# Mutations in a minibinder designed against HypA

The target is the hydrogenase maturation factor HypA from a Deltaproteobacteria bacterium.

Target sequence: MHEFSLAQSVVETVLQVAAQHGASAVEEVNLEVGEVALVNMQQLEWHIRMLTQDTLADGARLSWTSVPATILCLECGYQGEVRHRELDPSSHWEMPIFECPACESPNTRILSGRELRIVDIQARFPQEREADNA

Starting binder sequence: GEEDEKYDVVLRLRFAEAENEEGEEEPVVAVSQLVGGEWQPPRTMRLEEYERFMAALHKKAKKKPIKSEISPDAFRLFLQ

The two are predicted to dock like this:
């Protein structure tokens, strides 16, 4: 259960951070997900929603963006992001190309793009307004 | 006189690292506050400044001061 274990890790981290910082609620968690991480984000969100019930993060939104993979070309030494090929103009589906952008060699190694990262959280912190009651 | 009221502060917190003036990586927190439905520009704080900011926030809420023990890696996950 790949997405469930990942959801557990996300929720545990978010709740630990929120509690350590005295938050009363977490309202949103922003993620970055590598384009080759092979994560079903709809399943991940469903597991997060289930795991956050009755916690500080109950009802929190999940937002994410895809981060391009990076490669090292073993032929020319290029190190950087991959190019993408549009597979379907009508749907704007894109596929990463692991041939070197500089020399077109297929002899490349993926350096990053398999990870998921929590970018930030949005959290509530209670405040008391001083009363002017006499 | 008005009855006591509690007003929540909503923050966006990003835990990261930045180079200091000596070229060394140090923990920082980028803090942005939601004011009037709009996110204010983030302010990047060194960990000591962040701890003072949070302590002031919690003093108004009559909560214990917080001392941060958060590693910059707390927000990082790896897929296998």

Every structure and every effect on binding described here is computed, and none is measured.

Mutant 1. The starting design serves as the first reference. Y7F removes the hydroxyl from a binder loop residue whose backbone hydrogen-bonds to that of target Q127. Predicted affinity is about the same, and the reference stays. F7 keeps the backbone bond, although binder I70 loses contact with target H21. The hydroxyl appears to contribute little.

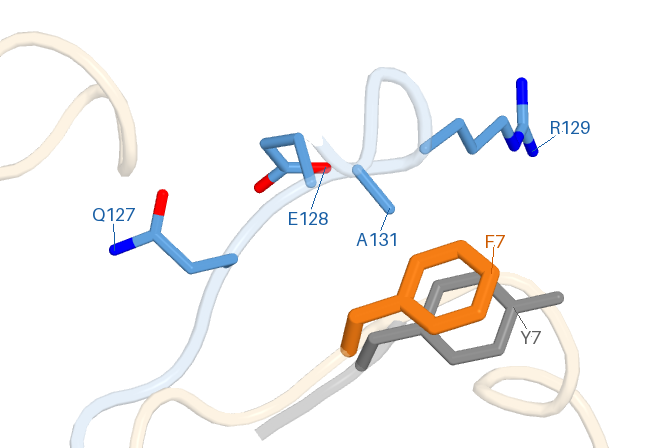
Y7F near target Q127, E128 and R129, with the old side chain in gray, the new one in orange and target residues in blue. Throughout, dashed lines are the polar contacts of just the one model drawn; a bond that most other predictions lack is treated as absent in the text.

Mutant 2. G1R, R12H, K60M and K63I are made together. R12, on the binder's first strand, rests against target D120, and K60 grazes target Q127 and E128; G1 and K63 have no lasting contact. The mutant is predicted to bind far worse and is dropped. No reliable bound structure emerges. Removing a positive charge beside the acidic D120 is a plausible cause, but the four mutations cannot be separated.

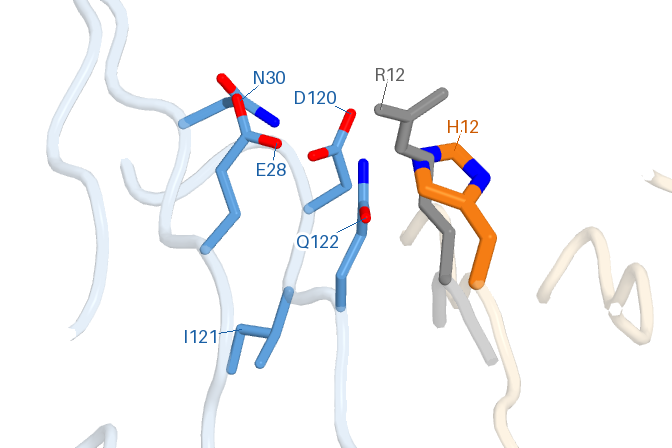
R12H with target E28, N30, D120, I121 and Q122.

Mutant 3. This combines R14Y, I66V, A74S and F75M. In the reference, R14 lies against target V119 and F75 against target V17, while I66 brushes target G22 and A74 brushes T13 and V17. Predicted affinity falls sharply, so the reference is unchanged. The binder has no dependable placement on the target. Flexible methionine may cover V17 less well than an aromatic ring, though any of the mutations could be responsible.

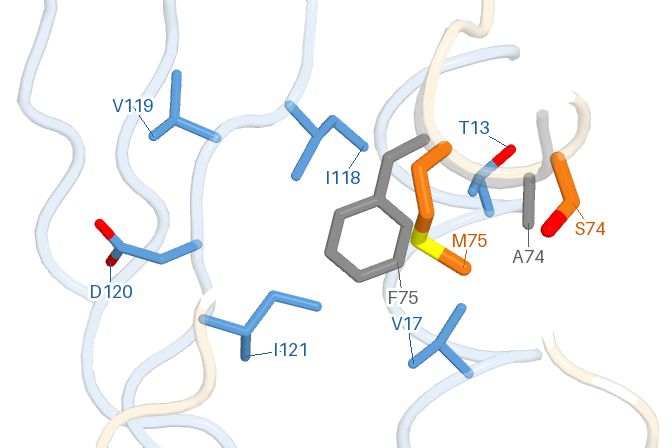
F75M and A74S with target T13, V17 and I118 to I121.

Mutant 4. E51H replaces a glutamate in the binder's helix that makes no persistent contact with the target. The mutant outperforms the reference in silico and takes its place. H51 makes no persistent contact either, so the contacts leave the gain unexplained. Removing a negative charge may have an indirect effect.

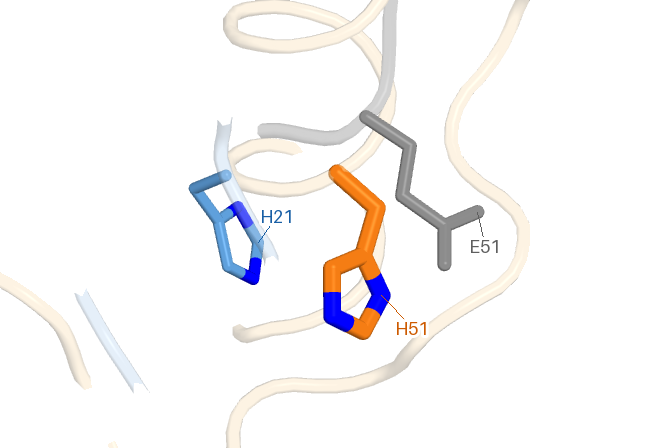
E51H and target H21.

Mutant 5. Y50T and H58L alter the same helix. Y50 sits against target H21, and H58 hydrogen-bonds to the backbone of that histidine and touches target G22. Predicted affinity rises, and both mutations enter the reference. T50 still meets H21, while L58 now lies against target F125. Binder F15 gains contact with target D120 and I121, and binder M54 with H21; binder L57 leaves F125, and I66 and I70 leave H21. Leucine is a natural partner for a phenyl ring, and the helix probably settles differently, but the gain belongs to the pair.

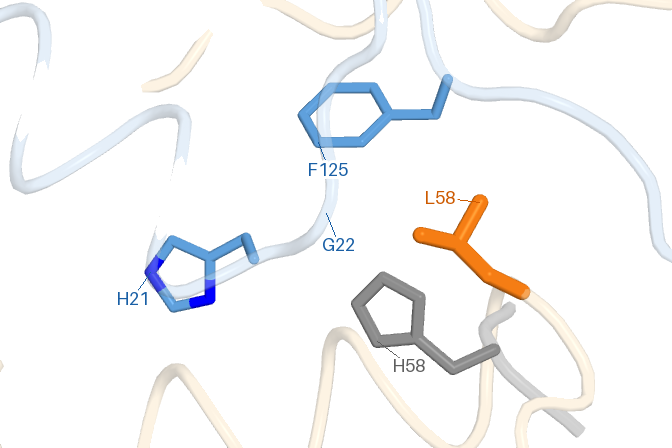
H58L with target H21, G22 and F125.

Mutant 6. K6E reverses the charge of a binder loop residue that has no stable target contact in the current reference. This mutant underperforms in silico and is set aside. E6 only skims target Q127 and R129, with no salt bridge to the arginine. These faint contacts do not account for the loss.

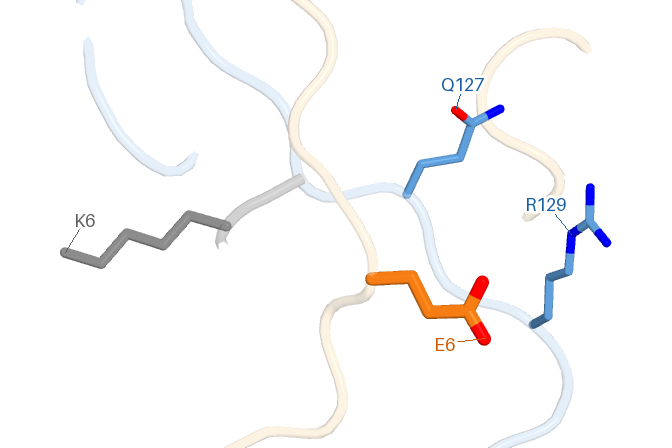
K6E near target Q127 and R129, with the old binder laid onto the new pose.

Mutant 7. K6E is paired with V9T. K6 has no regular partner, whereas V9, in the first strand, bonds backbone to backbone with target F125 and leans on target Q127. The pair is predicted to bind worse, and the reference stands. T9 keeps the backbone bond but loses Q127, which E6 grazes, and binder L79 picks up target V39. Since K6E alone also lowers predicted affinity, the threonine need not be the cause.

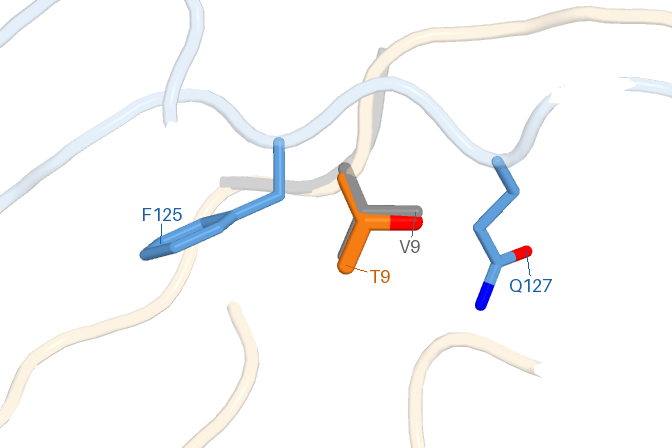
V9T with target F125 and Q127.

Mutant 8. V9G and F15A shorten two side chains of the first strand. V9 contacts target F125 and Q127. F15 nestles among target V17, I118, D120 and I121, and hydrogen-bonds through its backbone to target R117 and V119. Predicted affinity falls steeply, and neither mutation is kept. The complex can no longer be modelled with confidence. Alanine would leave a largely nonpolar site unfilled and glycine tends to loosen a strand, so either or both may be at work.

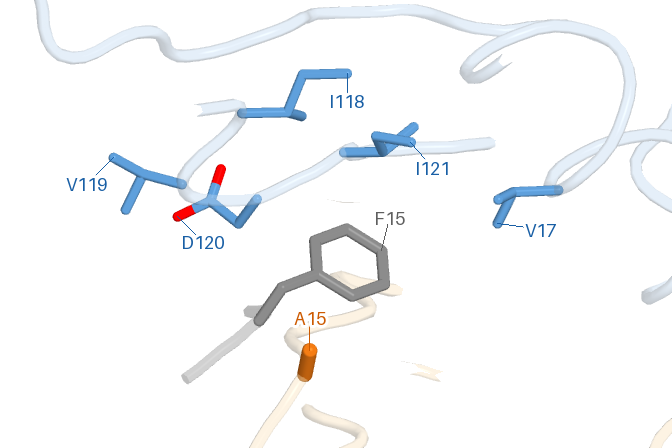
F15A with target V17 and I118 to I121.

Mutant 9. The mutations are W39H, H51N, M54F and F75W. W39 rests on target Q122, H51 lightly touches target Q20 and H21, and M54 contacts target H21 and F125. F75 covers target T13, V17 and I118 and pairs with the I118 backbone. The mutant underperforms the reference in silico and is discarded. H39 hydrogen-bonds to Q122, N51 has no lasting contact, and F54 keeps the methionine's partners. W75 retains T13, V17 and the backbone bond but no longer packs against I118. Among other shifts, binder L57 regains F125 and binder F15 loses target V17 and I121. The larger indole may crowd the site it shares with F15, though its effect is not isolated.

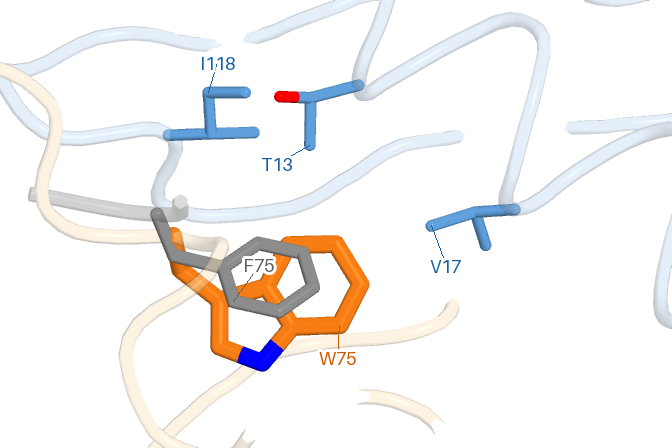
F75W with target T13, V17 and I118.

Mutant 10. L58V shortens the helix residue that lies against target F125. The mutant is predicted to bind much worse, so leucine stays. V58 still reaches F125, but binder F15 loses its backbone hydrogen bond to target R117. Valine is shorter and, being branched at the beta carbon, less suited to a helix. It may shift the binder's seating, although the contact changes seem small for so large a loss.

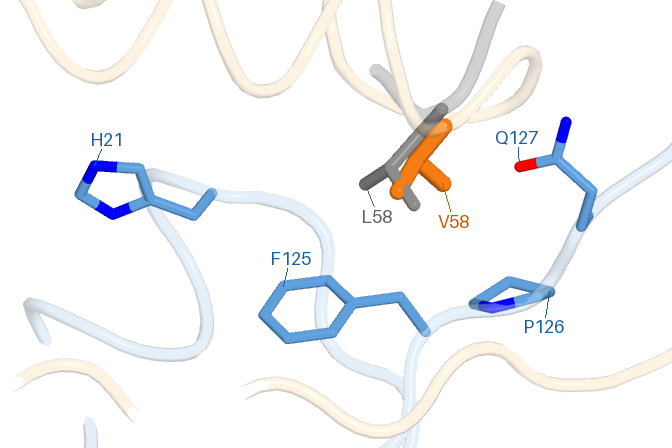
L58V with target H21, F125, P126 and Q127.

Mutant 11. V9L enlarges the strand residue that pairs with the backbone of target F125 and touches target Q127. Predicted affinity falls, and the reference is retained. L9 preserves both interactions, so no lost contact explains the result. Leucine's weaker preference for strands, compared with beta-branched valine, may play a part.

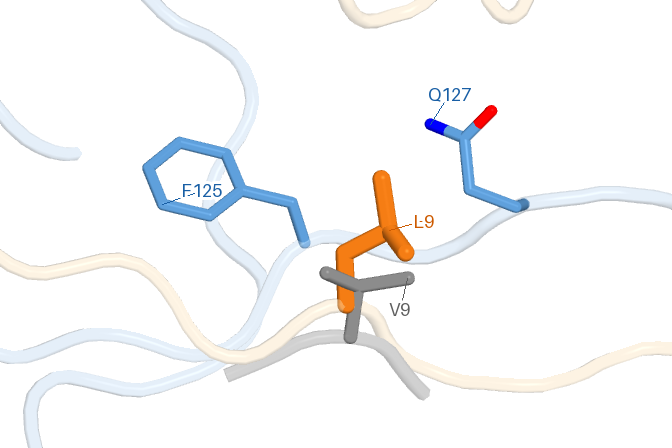
V9L with target F125 and Q127.

Mutant 12. K6E, Y7N, V9T and I66P are introduced together. K6 and I66 have no consistent target contact, Y7 bonds to the backbone of target Q127, and V9 pairs with target F125 and touches Q127. The combination is predicted to bind better and becomes the reference. E6 has no steady partner, N7 merely brushes Q127, T9 keeps the F125 backbone bond, and P66 now rests on target Q20. K6E and V9T lower predicted affinity as a pair, so the gain appears to depend on adding Y7N, I66P or both. Proline may stiffen its loop against the target's helix.

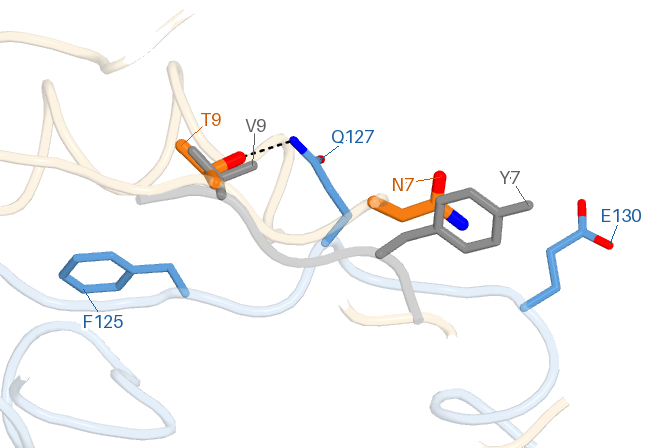
V9T and Y7N with target F125, Q127 and E130.

Mutant 13. P66V is combined with L77E. P66 contacts target Q20. L77, on the binder's fourth strand, sits among target L6, S9 and L116 and pairs with the L116 backbone. The mutant underperforms by a wide margin in silico and is not adopted. V66 keeps Q20, but E77 holds none of the leucine's contacts. Other contacts rearrange, with binder F15 losing target V17 and binder F78 gaining target I118. The likelier cause is L77E, since burying a carboxylate between leucines is costly, though it is not tested alone.

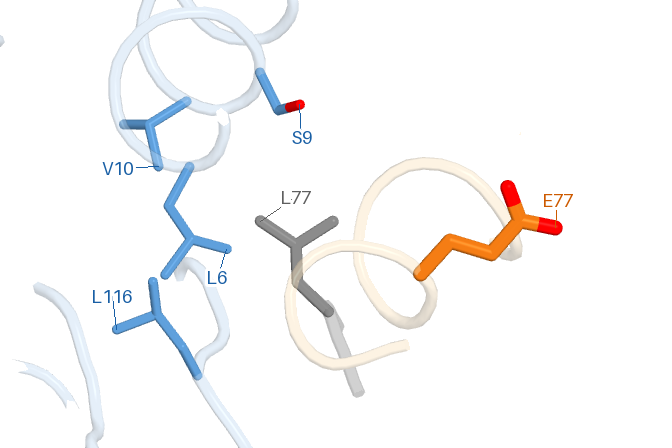
L77E with target L6, S9, V10 and L116.

Mutant 14. L13A trims a residue in the middle of the first strand, whose backbone hydrogen-bonds to that of target I121. Predicted affinity falls a long way, and L13 is retained. No trustworthy bound arrangement is found. Alanine can form the same backbone bond, so the leucine side chain presumably matters, perhaps by supporting the binder's fold or the nonpolar packing beside the paired strands.

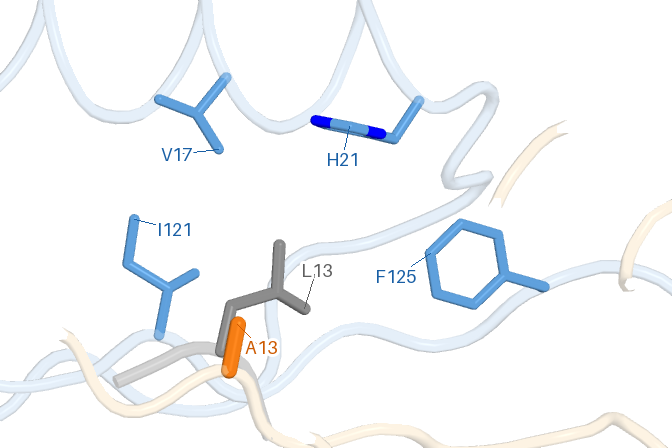
L13A with target V17, H21, I121 and F125.

Mutant 15. E69D and F78H change a loop residue that grazes target Q16 and a fourth-strand residue that lies against target E115. The mutant performs on a par with the reference in silico and does not replace it. D69 has no lasting contact, and H78 only brushes target R114 and E115. The original contacts with these polar side chains seem to be worth little.

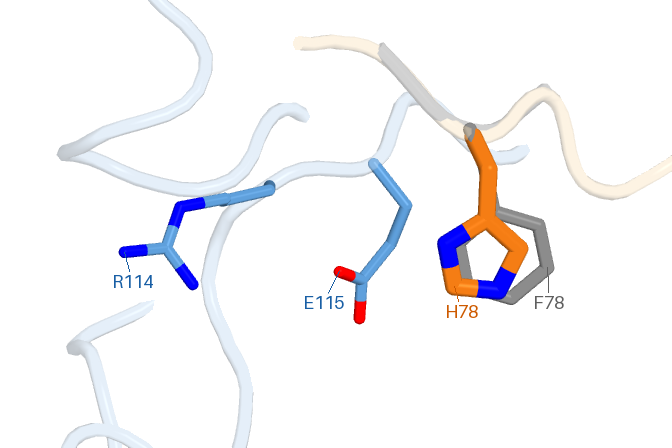
F78H with target R114 and E115.

Mutant 16. R14S removes a long, positive side chain that rests on target D120. Predicted affinity holds about level, and the reference stays. S14 skims target V119 and D120, and binder T50 loses contact with target H21. Despite the neighboring aspartate, the arginine's charge appears dispensable.

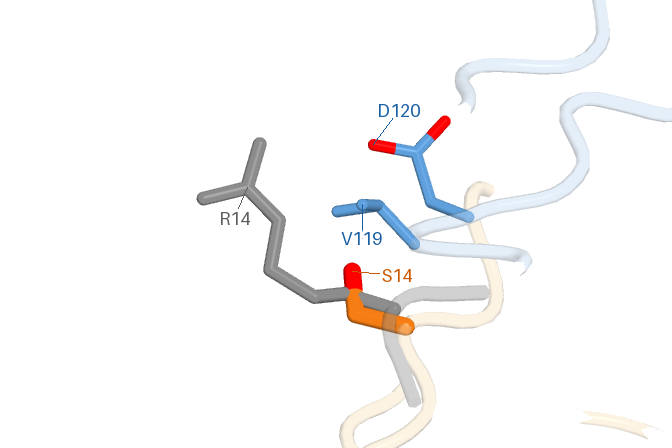
R14S with target V119 and D120.

Mutant 17. R14V puts a small nonpolar residue in place of the same arginine, which contacts target D120. The mutant is predicted to bind about equally well, and R14 remains. V14 also lies against D120. Charged, polar and nonpolar residues all serve here, which suggests a partly exposed and tolerant position.

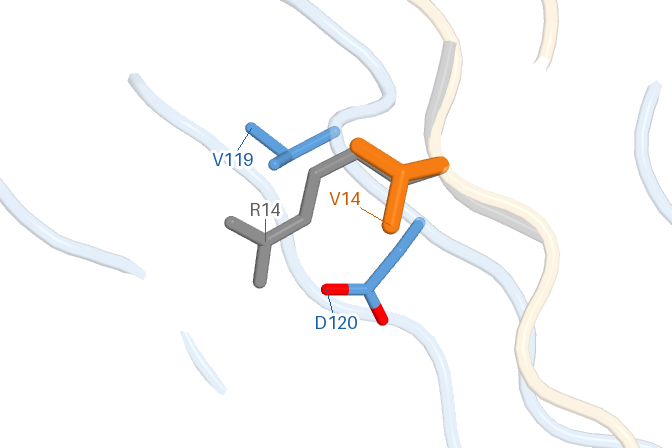
R14V with target V119 and D120.

The best design overall is mutant 12, which carries K6E, Y7N, V9T, Y50T, E51H, H58L and I66P. It is predicted to bind far better than the starting design, and its interface is modelled with confidence.

Final binder sequence: GEEDEENDTVLRLRFAEAENEEGEEEPVVAVSQLVGGEWQPPRTMRLEETHRFMAALLKKAKKKPPKSEISPDAFRLFLQ

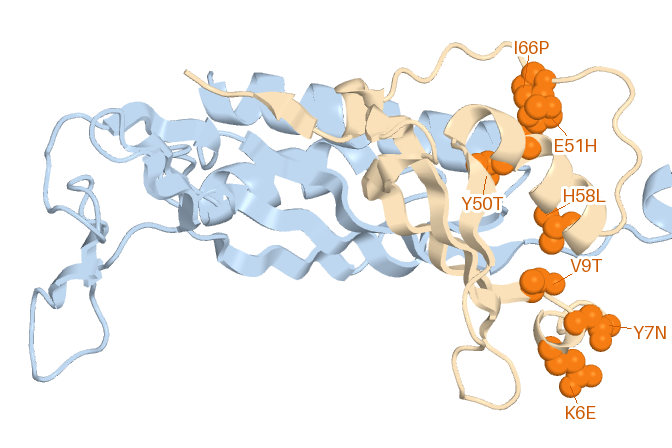
The whole final complex, with the target in pale blue, the binder in pale orange and side chains that differ from the start as orange spheres.

Against this target, the predictions favor a binder that pairs its backbone with the strand running from R114 to F125. Binder T9, L11, L13 and F15 bond to target F125, A123, I121 and V119, while binder F75, L77 and L79 bond to target I118, L116 and R114.

The favored side chains along this seam are mostly nonpolar and closely fitted. Leucine at binder position 13 and leucine at 58, against target F125, have the clearest support, since shortening either alone causes a large predicted loss. Contacts and combined mutations also point to phenylalanine at 15 and 75, beside target V17, and to leucine at 77, between target L6 and L116. Position 9 seems to suit a small beta-branched residue. Binder H51 is favored over glutamate for unclear reasons, while T50 and P66, at target H21 and Q20, are supported only in combination. Binder positions 14, 69 and 78 appear tolerant.

The predictions argue against trimming the large nonpolar side chains, placing a charge at binder position 77, or enlarging position 9. They also caution against judging a mutation outside its context: K6E lowers predicted affinity alone, yet is part of the best design.